# Mutating a minibinder against pyridoxamine 5'-phosphate oxidase

The target is pyridoxamine 5'-phosphate oxidase from Frankiaceae.

Target sequence: MSSWAIDHAGMRVLSDEDCATLLGSRQVGRVAFLLDGEVEIFPVAFVLDGSAVAFRSTIGTKLAATLDHATVAFEVDRFEPASRAGWSVVVKGTCEEVHDEAAQARLDSIGFRTWIERPETESQFRWVRIRPYSITGRALPPHPA

Starting binder: SQEEIVEKYKKKFKKLRKKFRKAVKKAKKTGTRKSYKKAQMVEFELGELVDDFLDVMEKYGLSKKDYEKAMEDN

Predicted complex (target, then binder):
Amino acid sequence: MSSWAIDHAGMRVLSDEDCATLLGSRQVGRVAFLLDGEVEIFPVAFVLDGSAVAFRSTIGTKLAATLDHATVAFEVDRFEPASRAGWSVVVKGTCEEVHDEAAQARLDSIGFRTWIERPETESQFRWVRIRPYSITGRALPPHPA
Amino acid sequence: SQEEIVEKYKKKFKKLRKKFRKAVKKAKKTGTRKSYKKAQMVEFELGELVDDFLDVMEKYGLSKKDYEKAMEDN
């Protein structure tokens, strides 16, 4: 029997399986992190590498250095105003810059990125990967028309 | 029609993929931070276009086959 819970705001708490499915259904999300003592939110295009969330960042920038080894939150959502239905999934994890050539090649081959040329090791364009320790989701069911 | 929607998005994807390939080529050639940031912005635009198309597909009942047709690079 699946377990299904409602949070204090009346939203359904999603299963791990539903969270993974919903994460895989979108191409853009938002990463939240600390930069110079302030919380920042950056919208990113991402891919999934197993359970890990990966996105491109400019290598050698403050952003890439800040994210390496950082604890971050990543969020994806969808809301349909007409039905007032929607969902959101939050991933919490530890970021790492992807240095391995095989891993970079694999990430470059996922989804619509198959026509993207692989970044040079000396370029400012690098993959960042979030290794999750928490994935949680919430959903609002559609209202009757 | 569903066919008109698929063809419209196919054209949008073709144009945006070409823009992305040009931005990446320029970034690799020039090596500047500005050029790599531009390529990253176009990559985000591609992701947004995919998500927009997925929303349209749900609204108008388009199929997985329709998605694959729109994503064809020809």

No experiment backs the structures or binding outcomes here; all are predictions.

## Variant 1: M71Q

The M71Q variant is predicted to bind about as tightly as the starting design. Binder Met71, in helix 3, has no steady partner, and glutamine only grazes target Trp115. The starting design remains the running best.

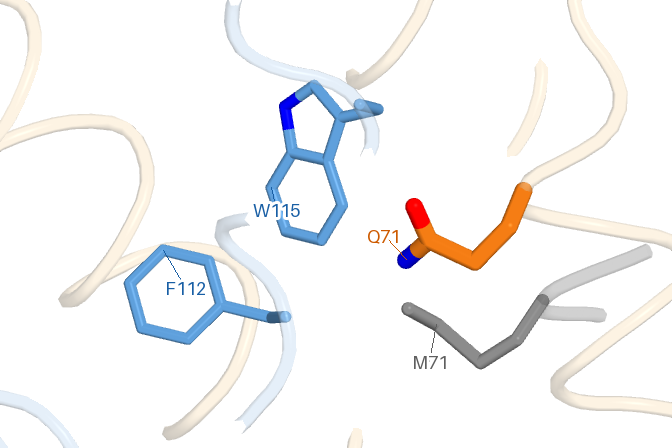
M71Q near target Phe112 and Trp115, with the old side chain gray, the new one orange and target residues blue. Dashes in these pictures mark polar contacts in a single prediction; the text counts only contacts that most of the models share.

## Variant 2: F44V, D51N, M71Q

This triple mutant is expected to bind more avidly than the running best. In binder helix 2, the smaller Val44 meets the same target residues as phenylalanine: Val28, Pro43 and Val44. Binder Asn51 gives up a salt bridge to target Arg26 and a hydrogen bond to the Val28 backbone, but keeps the bond to the Gln27 backbone. Binder Gln71 rests against target Trp115. All three mutations carry forward, though this comparison cannot divide the credit.

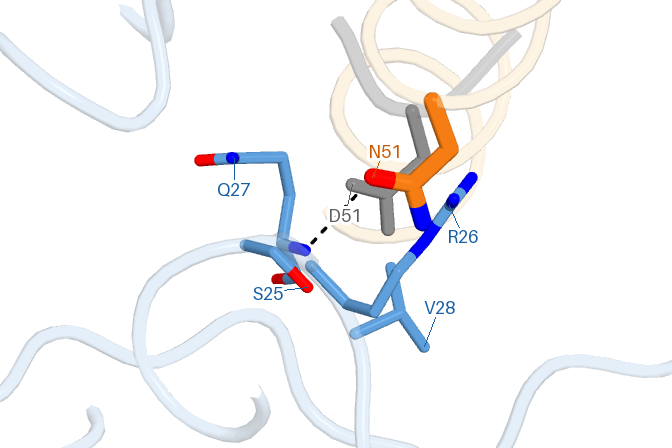
D51N beside target Arg26, Gln27 and Val28.

## Variant 3: Y36F, D55A, E58R

When it comes to Y36F, D55A and E58R, predicted binding gets much worse. The variant cannot be placed reliably, so only the old contacts offer clues. Binder Tyr36 lies against target Thr58, Gln124 and Phe125. Binder Asp55 forms salt bridges with target Arg26 and Arg78, and binder Glu58 with the latter. Removing both acids and putting a positive charge near these arginines plausibly hurts.

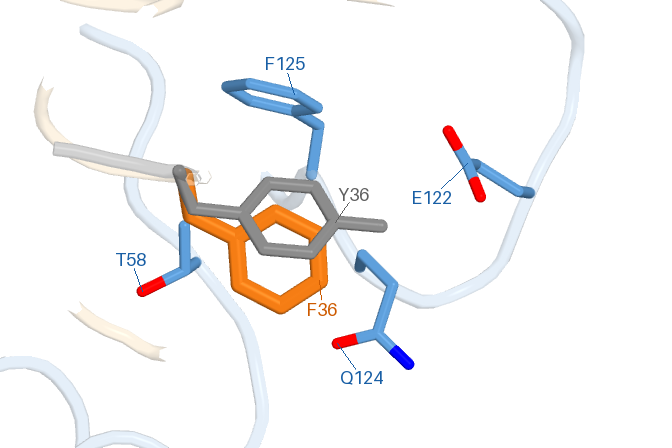
Y36F laid onto the earlier pose, near target Thr58, Gln124 and Phe125.

## Variant 4: F20Y, Y36W, N51I

When F20Y, Y36W and N51I enter the running best, predicted binding is greatly weakened. Again, no dependable arrangement emerges. Isoleucine cannot reproduce the side-chain hydrogen bond from binder Asn51 to the target Gln27 backbone, and tryptophan may crowd the site by target Phe125. Binder Phe20 only brushes target Glu117 beforehand, leaving its role unclear.

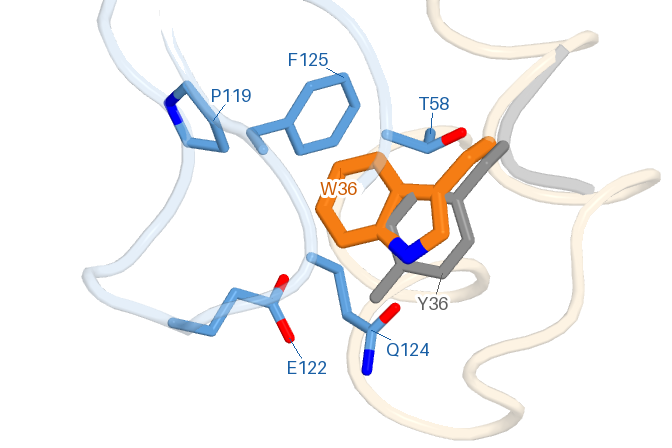
Y36W laid onto the earlier pose, near target Thr58, Gln124 and Phe125.

## Variant 5: Q40N

If you make Q40N in this binder, predicted binding goes up. Gln40, in binder helix 2, hydrogen-bonds to the target Arg56 backbone. Asparagine instead bonds to the target's Pro43 backbone and Thr58, nestling against Thr58 and Ile59. Nearby, binder Glu43 gains a hydrogen bond to target Thr58 and contact with Trp115, while binder Tyr36 reaches target Gly60.

One methylene less appears to place the same amide among better partners. Q40N joins the running best.

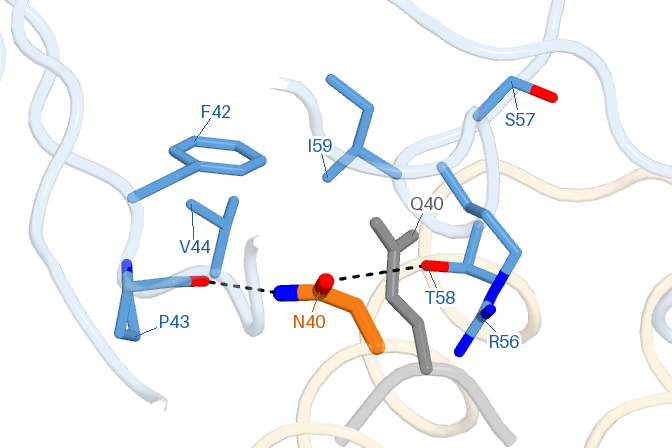
Q40N among target Pro43, Arg56, Thr58 and Ile59.

## Variant 6: Q71M

The modelled Q71M complex is about as tight as that of the running best. Binder Met71 and Arg17 both gain contact with target Trp115, while binder Glu43 loses it. These changes may offset one another, and Gln71 stays.

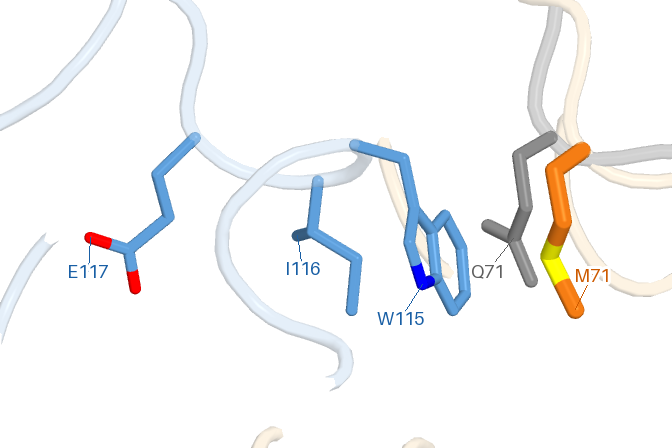
Q71M near target Trp115, Ile116 and Glu117.

## Variant 7: R21K, E48R, L54H

This mutant is expected to bind much as the running best does. Binder Lys21 picks up target Thr121, binder Arg48 keeps only a trace of glutamate's contact with target Val28, and binder His54 loses leucine's faint contact with target Gln27. Even a charge reversal is tolerated in this combination, perhaps because binder Glu48 has no salt bridge to lose. None is kept.

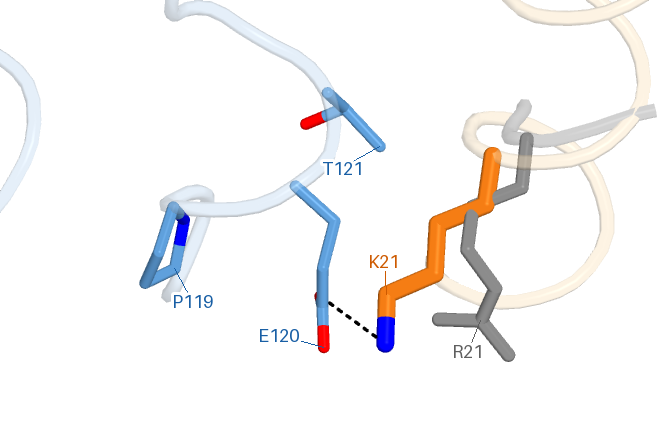
R21K near target Pro119, Glu120 and Thr121.

## Variant 8: F20K, K28R, Y36V

With F20K, K28R and Y36V, predicted binding gets far worse. Binder Phe20 sits against target Thr58 and Glu122, whereas lysine only skims Glu117 and Glu122. At binder position 36, valine trades target Gly60 and Phe125 for Thr58 and Ile59. Binder Arg28 keeps lysine's partners, but binder Leu46 and Val50 both lose target Trp115. Removing two aromatic rings may loosen the wider interface.

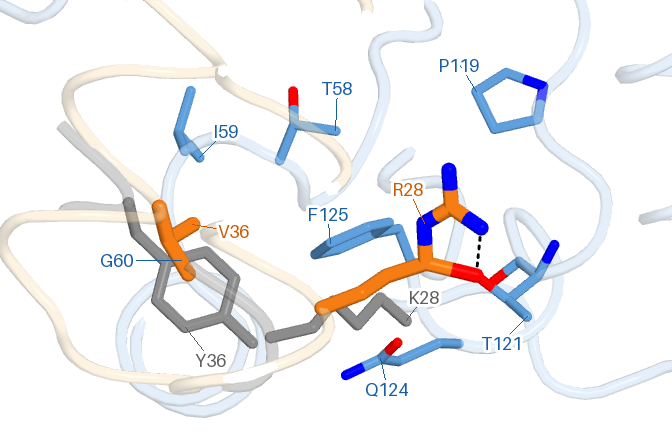
K28R and Y36V near target Thr58, Ile59, Gln124 and Phe125.

## Variant 9: F20L, R33P, N51Q

When F20L, R33P and N51Q are introduced, computed binding is weakened. Binder Leu20 loses the ring's contacts, and binder Pro33 loses a glancing contact with target Leu35. Proline could also disturb helix 2. Binder Gln51 adds a hydrogen bond to the target Val28 backbone, so an extra bond does not guarantee a net gain.

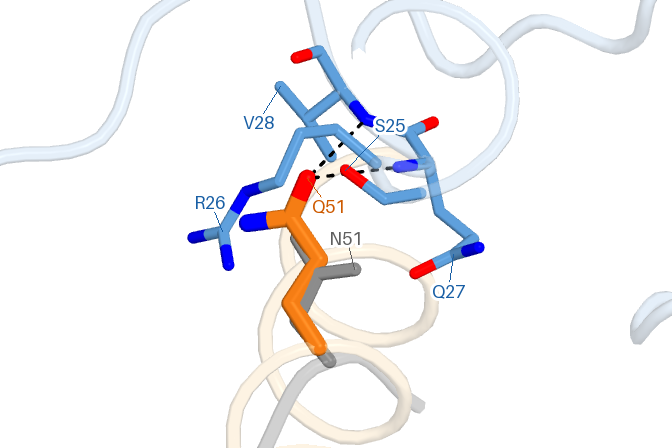
N51Q beside target Arg26, Gln27 and Val28.

## Variant 10: R17G, E43N, Y67F

If you make R17G, E43N and Y67F, predicted binding goes down. Shorter and neutral, binder Asn43 loses glutamate's salt bridge to target Arg56 and hydrogen bond to Thr58. Binder Phe67 lacks the hydroxyl that bonds to the target Thr114 backbone. Binder position 17 makes little contact either way, though glycine may destabilize helix 1. Any of these could contribute.

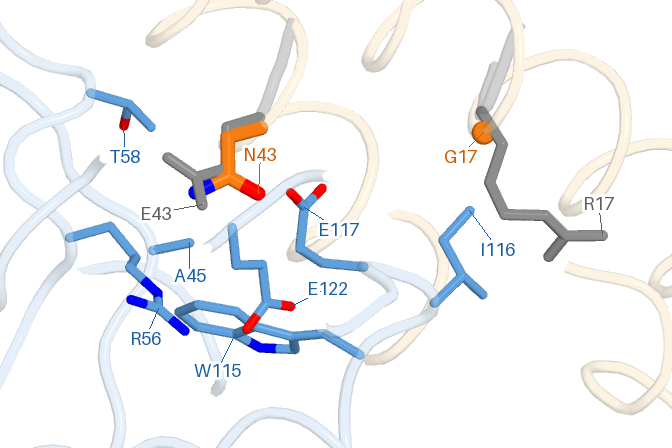
E43N and R17G near target Arg56, Thr58, Trp115 and Glu117.

## Variant 11: R33F, V44A, L54Y

The modelled complex with this variant is far weaker than with the running best. Binder Ala44 retains target Val28 but loses Pro43 and Val44, suggesting that alanine underfills this hydrophobic patch. Binder Phe33 finds target Leu35, Glu40 and Phe42, while binder Tyr54 remains peripheral. Elsewhere, binder Tyr36 loses target Phe125, and binder Glu43 loses its bond to target Thr58.

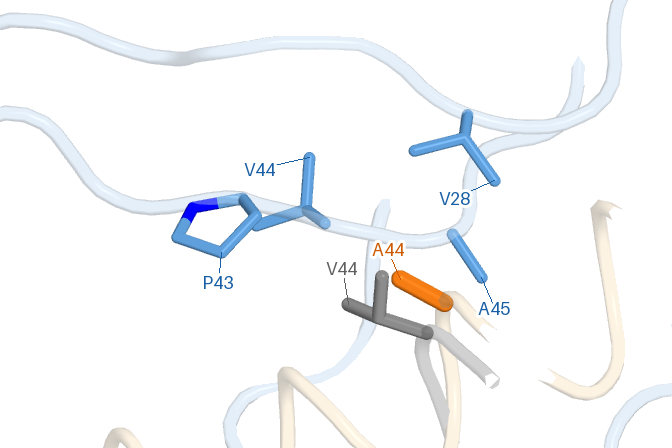
V44A facing target Val28, Pro43 and Val44.

## Variant 12: Y36E, A39V, V50L

This helix 2 mutant is predicted to bind more avidly than the running best. Binder Glu36 keeps contact with target Phe125 and hydrogen-bonds to both the backbone and side chain of Thr61, donors that suit a carboxylate. Binder Val39 reaches target Thr58 and Phe125, where alanine has no steady contact. Binder Leu50 retains target Gln27 and Trp115.

Some packing is lost elsewhere, but binder Lys28 gains a salt bridge to target Glu122. The three mutations carry forward together as the running best.

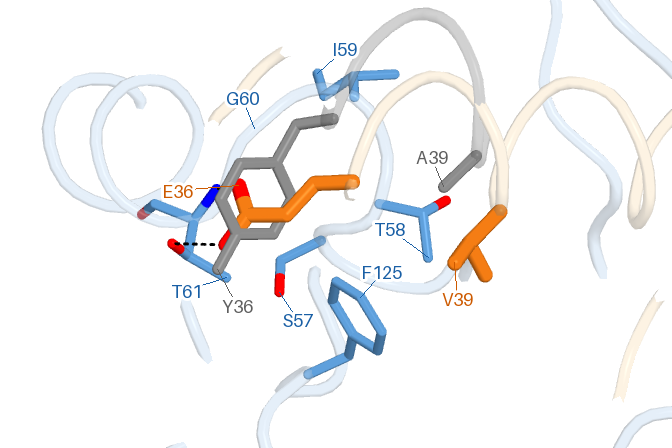
Y36E and A39V near target Thr58, Thr61 and Phe125.

## Variant 13: R17P, G47W, N51Y

When it comes to R17P, G47W and N51Y, predicted binding gets much worse. Proline removes binder Arg17's hydrogen bonds to the target backbone at Thr114 and Trp115, and binder Tyr51 loses the bond to target Gln27. Binder Trp47 presses against target Gln27, Ala45 and Phe112. The binder shifts, possibly because tryptophan needs much more room than glycine.

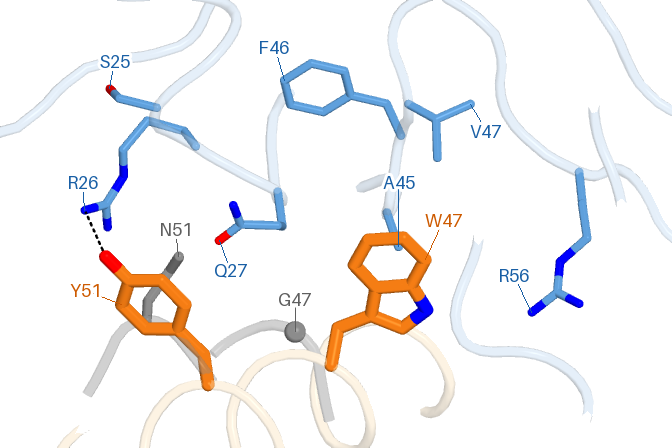
G47W and N51Y near target Arg26, Gln27 and Ala45.

## Variant 14: K28R, E36A, Q71M

When K28R, E36A and Q71M enter the running best, predicted binding is weakened. Binder Ala36 touches target Ile59 and forfeits the Thr61 hydrogen bonds, while binder Asn40 loses target Thr58. At binder position 28, the salt bridge moves from target Glu122 to Glu120. Binder Met71 meets target Trp115, but since that swap is neutral in variant 6, the other two are likelier causes.

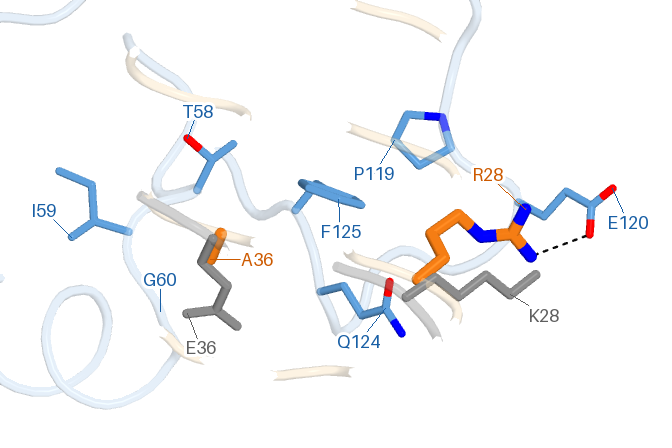
E36A and K28R near target Ile59, Glu120 and Gln124.

## Variant 15: L46M, Y67F, D73N

If you make L46M, Y67F and D73N, computed binding drops sharply. Binder Met46 keeps leucine's partners, target Trp115 and Ile116. Binder Phe67 loses only a light touch on target Thr114, and binder Asn73 removes a negative charge near target Glu117. The contacts do not explain so large a loss.

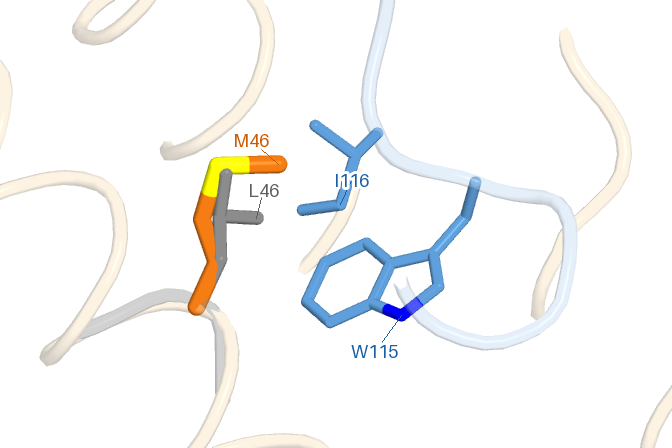
L46M beside target Trp115 and Ile116.

## Variant 16: V44F

The V44F variant is predicted to bind far less tightly than the running best. The restored phenylalanine touches target Val28 and Pro43 but loses target Val44. Farther away, binder Lys28 loses its salt bridge, and binder Glu36 loses target Phe125 and the Thr61 backbone bond.

This lone mutation shows that valine is favored here in the current design. The ring is probably too bulky to let the rest of helix 2 settle.

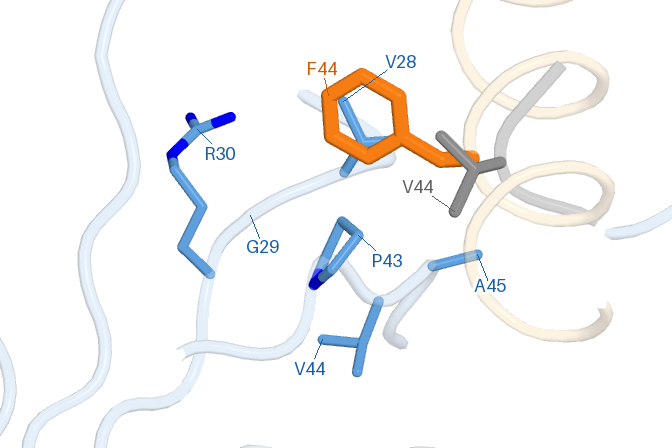
V44F facing target Val28, Pro43 and Val44.

## Variant 17: K37T, D55Q, Q71F

This mutant is expected to bind less avidly than the running best. Neutral binder Gln55 loses the salt bridges to target Arg26 and Arg78, and binder Asn51 lets go of target Gln27. Binder position 37 stays marginal, while binder Phe71 settles against target Thr114 and Trp115. As in variant 3, removing an acid beside the arginines is a plausible cost.

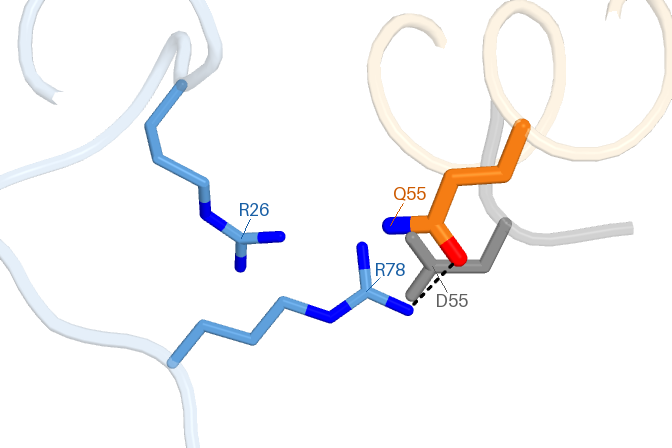
D55Q beside target Arg26 and Arg78.

## Variant 18: E36R

With E36R, predicted binding gets worse. Arginine lies along target Thr58, Ile59 and Gly60 and bonds to the Ile59 backbone, but loses Thr61 and Phe125. Binder Glu43 also loses its bond to target Thr58. Arginine's side chain donates hydrogen bonds, so it probably cannot replace glutamate as an acceptor for target Thr61.

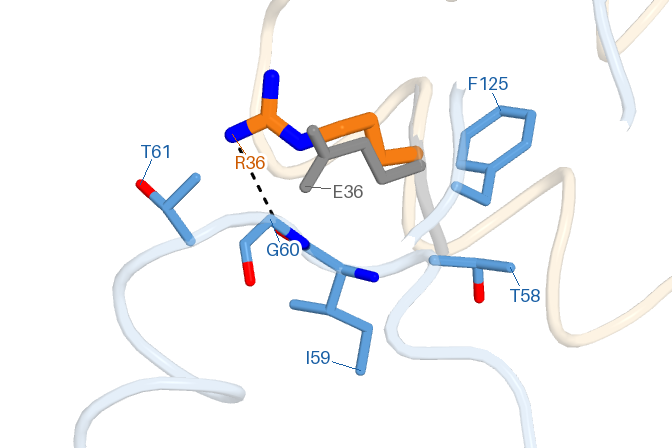
E36R near target Ile59, Thr61 and Phe125.

## The resulting design

Variant 12 is the best overall, with far better predicted binding than the start. It carries Y36E, A39V, Q40N, F44V, V50L, D51N and M71Q.

Final binder: SQEEIVEKYKKKFKKLRKKFRKAVKKAKKTGTRKSEKKVNMVEVELGELLNDFLDVMEKYGLSKKDYEKAQEDN

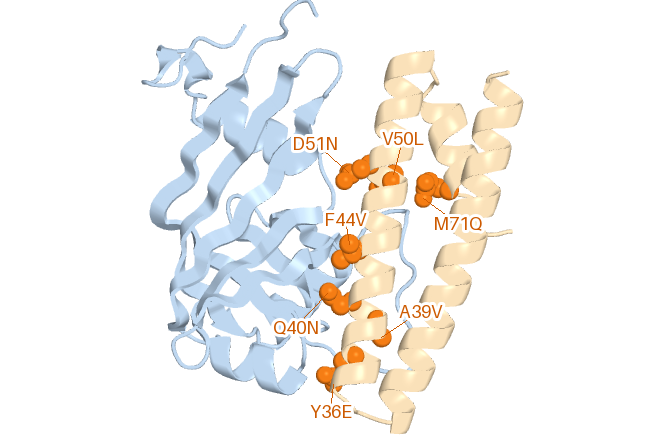
The final complex, with the target pale blue, the binder pale orange and side chains that differ from the start as orange spheres.

## What this target wants from a binder

The predictions favor an interface built on binder helix 2. Single mutations give the firmest guidance: asparagine at 40 for target Pro43 and Thr58, compact valine at 44 for target Val28, Pro43 and Val44, and glutamate over arginine at 36 for target Thr61.

Grouped mutations and modelled contacts suggest the rest. They favor an acid at binder position 55 facing target Arg26 and Arg78, glutamate at 43 near target Thr58, and asparagine at 51 for the target Gln27 backbone. Binder Val39 covers target Phe125, binder Leu46 and Leu50 cover target Trp115, and binder Arg17, Phe20 and Lys28 add support from helix 1.

The predictions disfavor phenylalanine at binder position 44. Less certainly, they warn against alanine there, bulk at 47, proline or glycine substitutions in the helices, and loss of the acids at 43 and 55.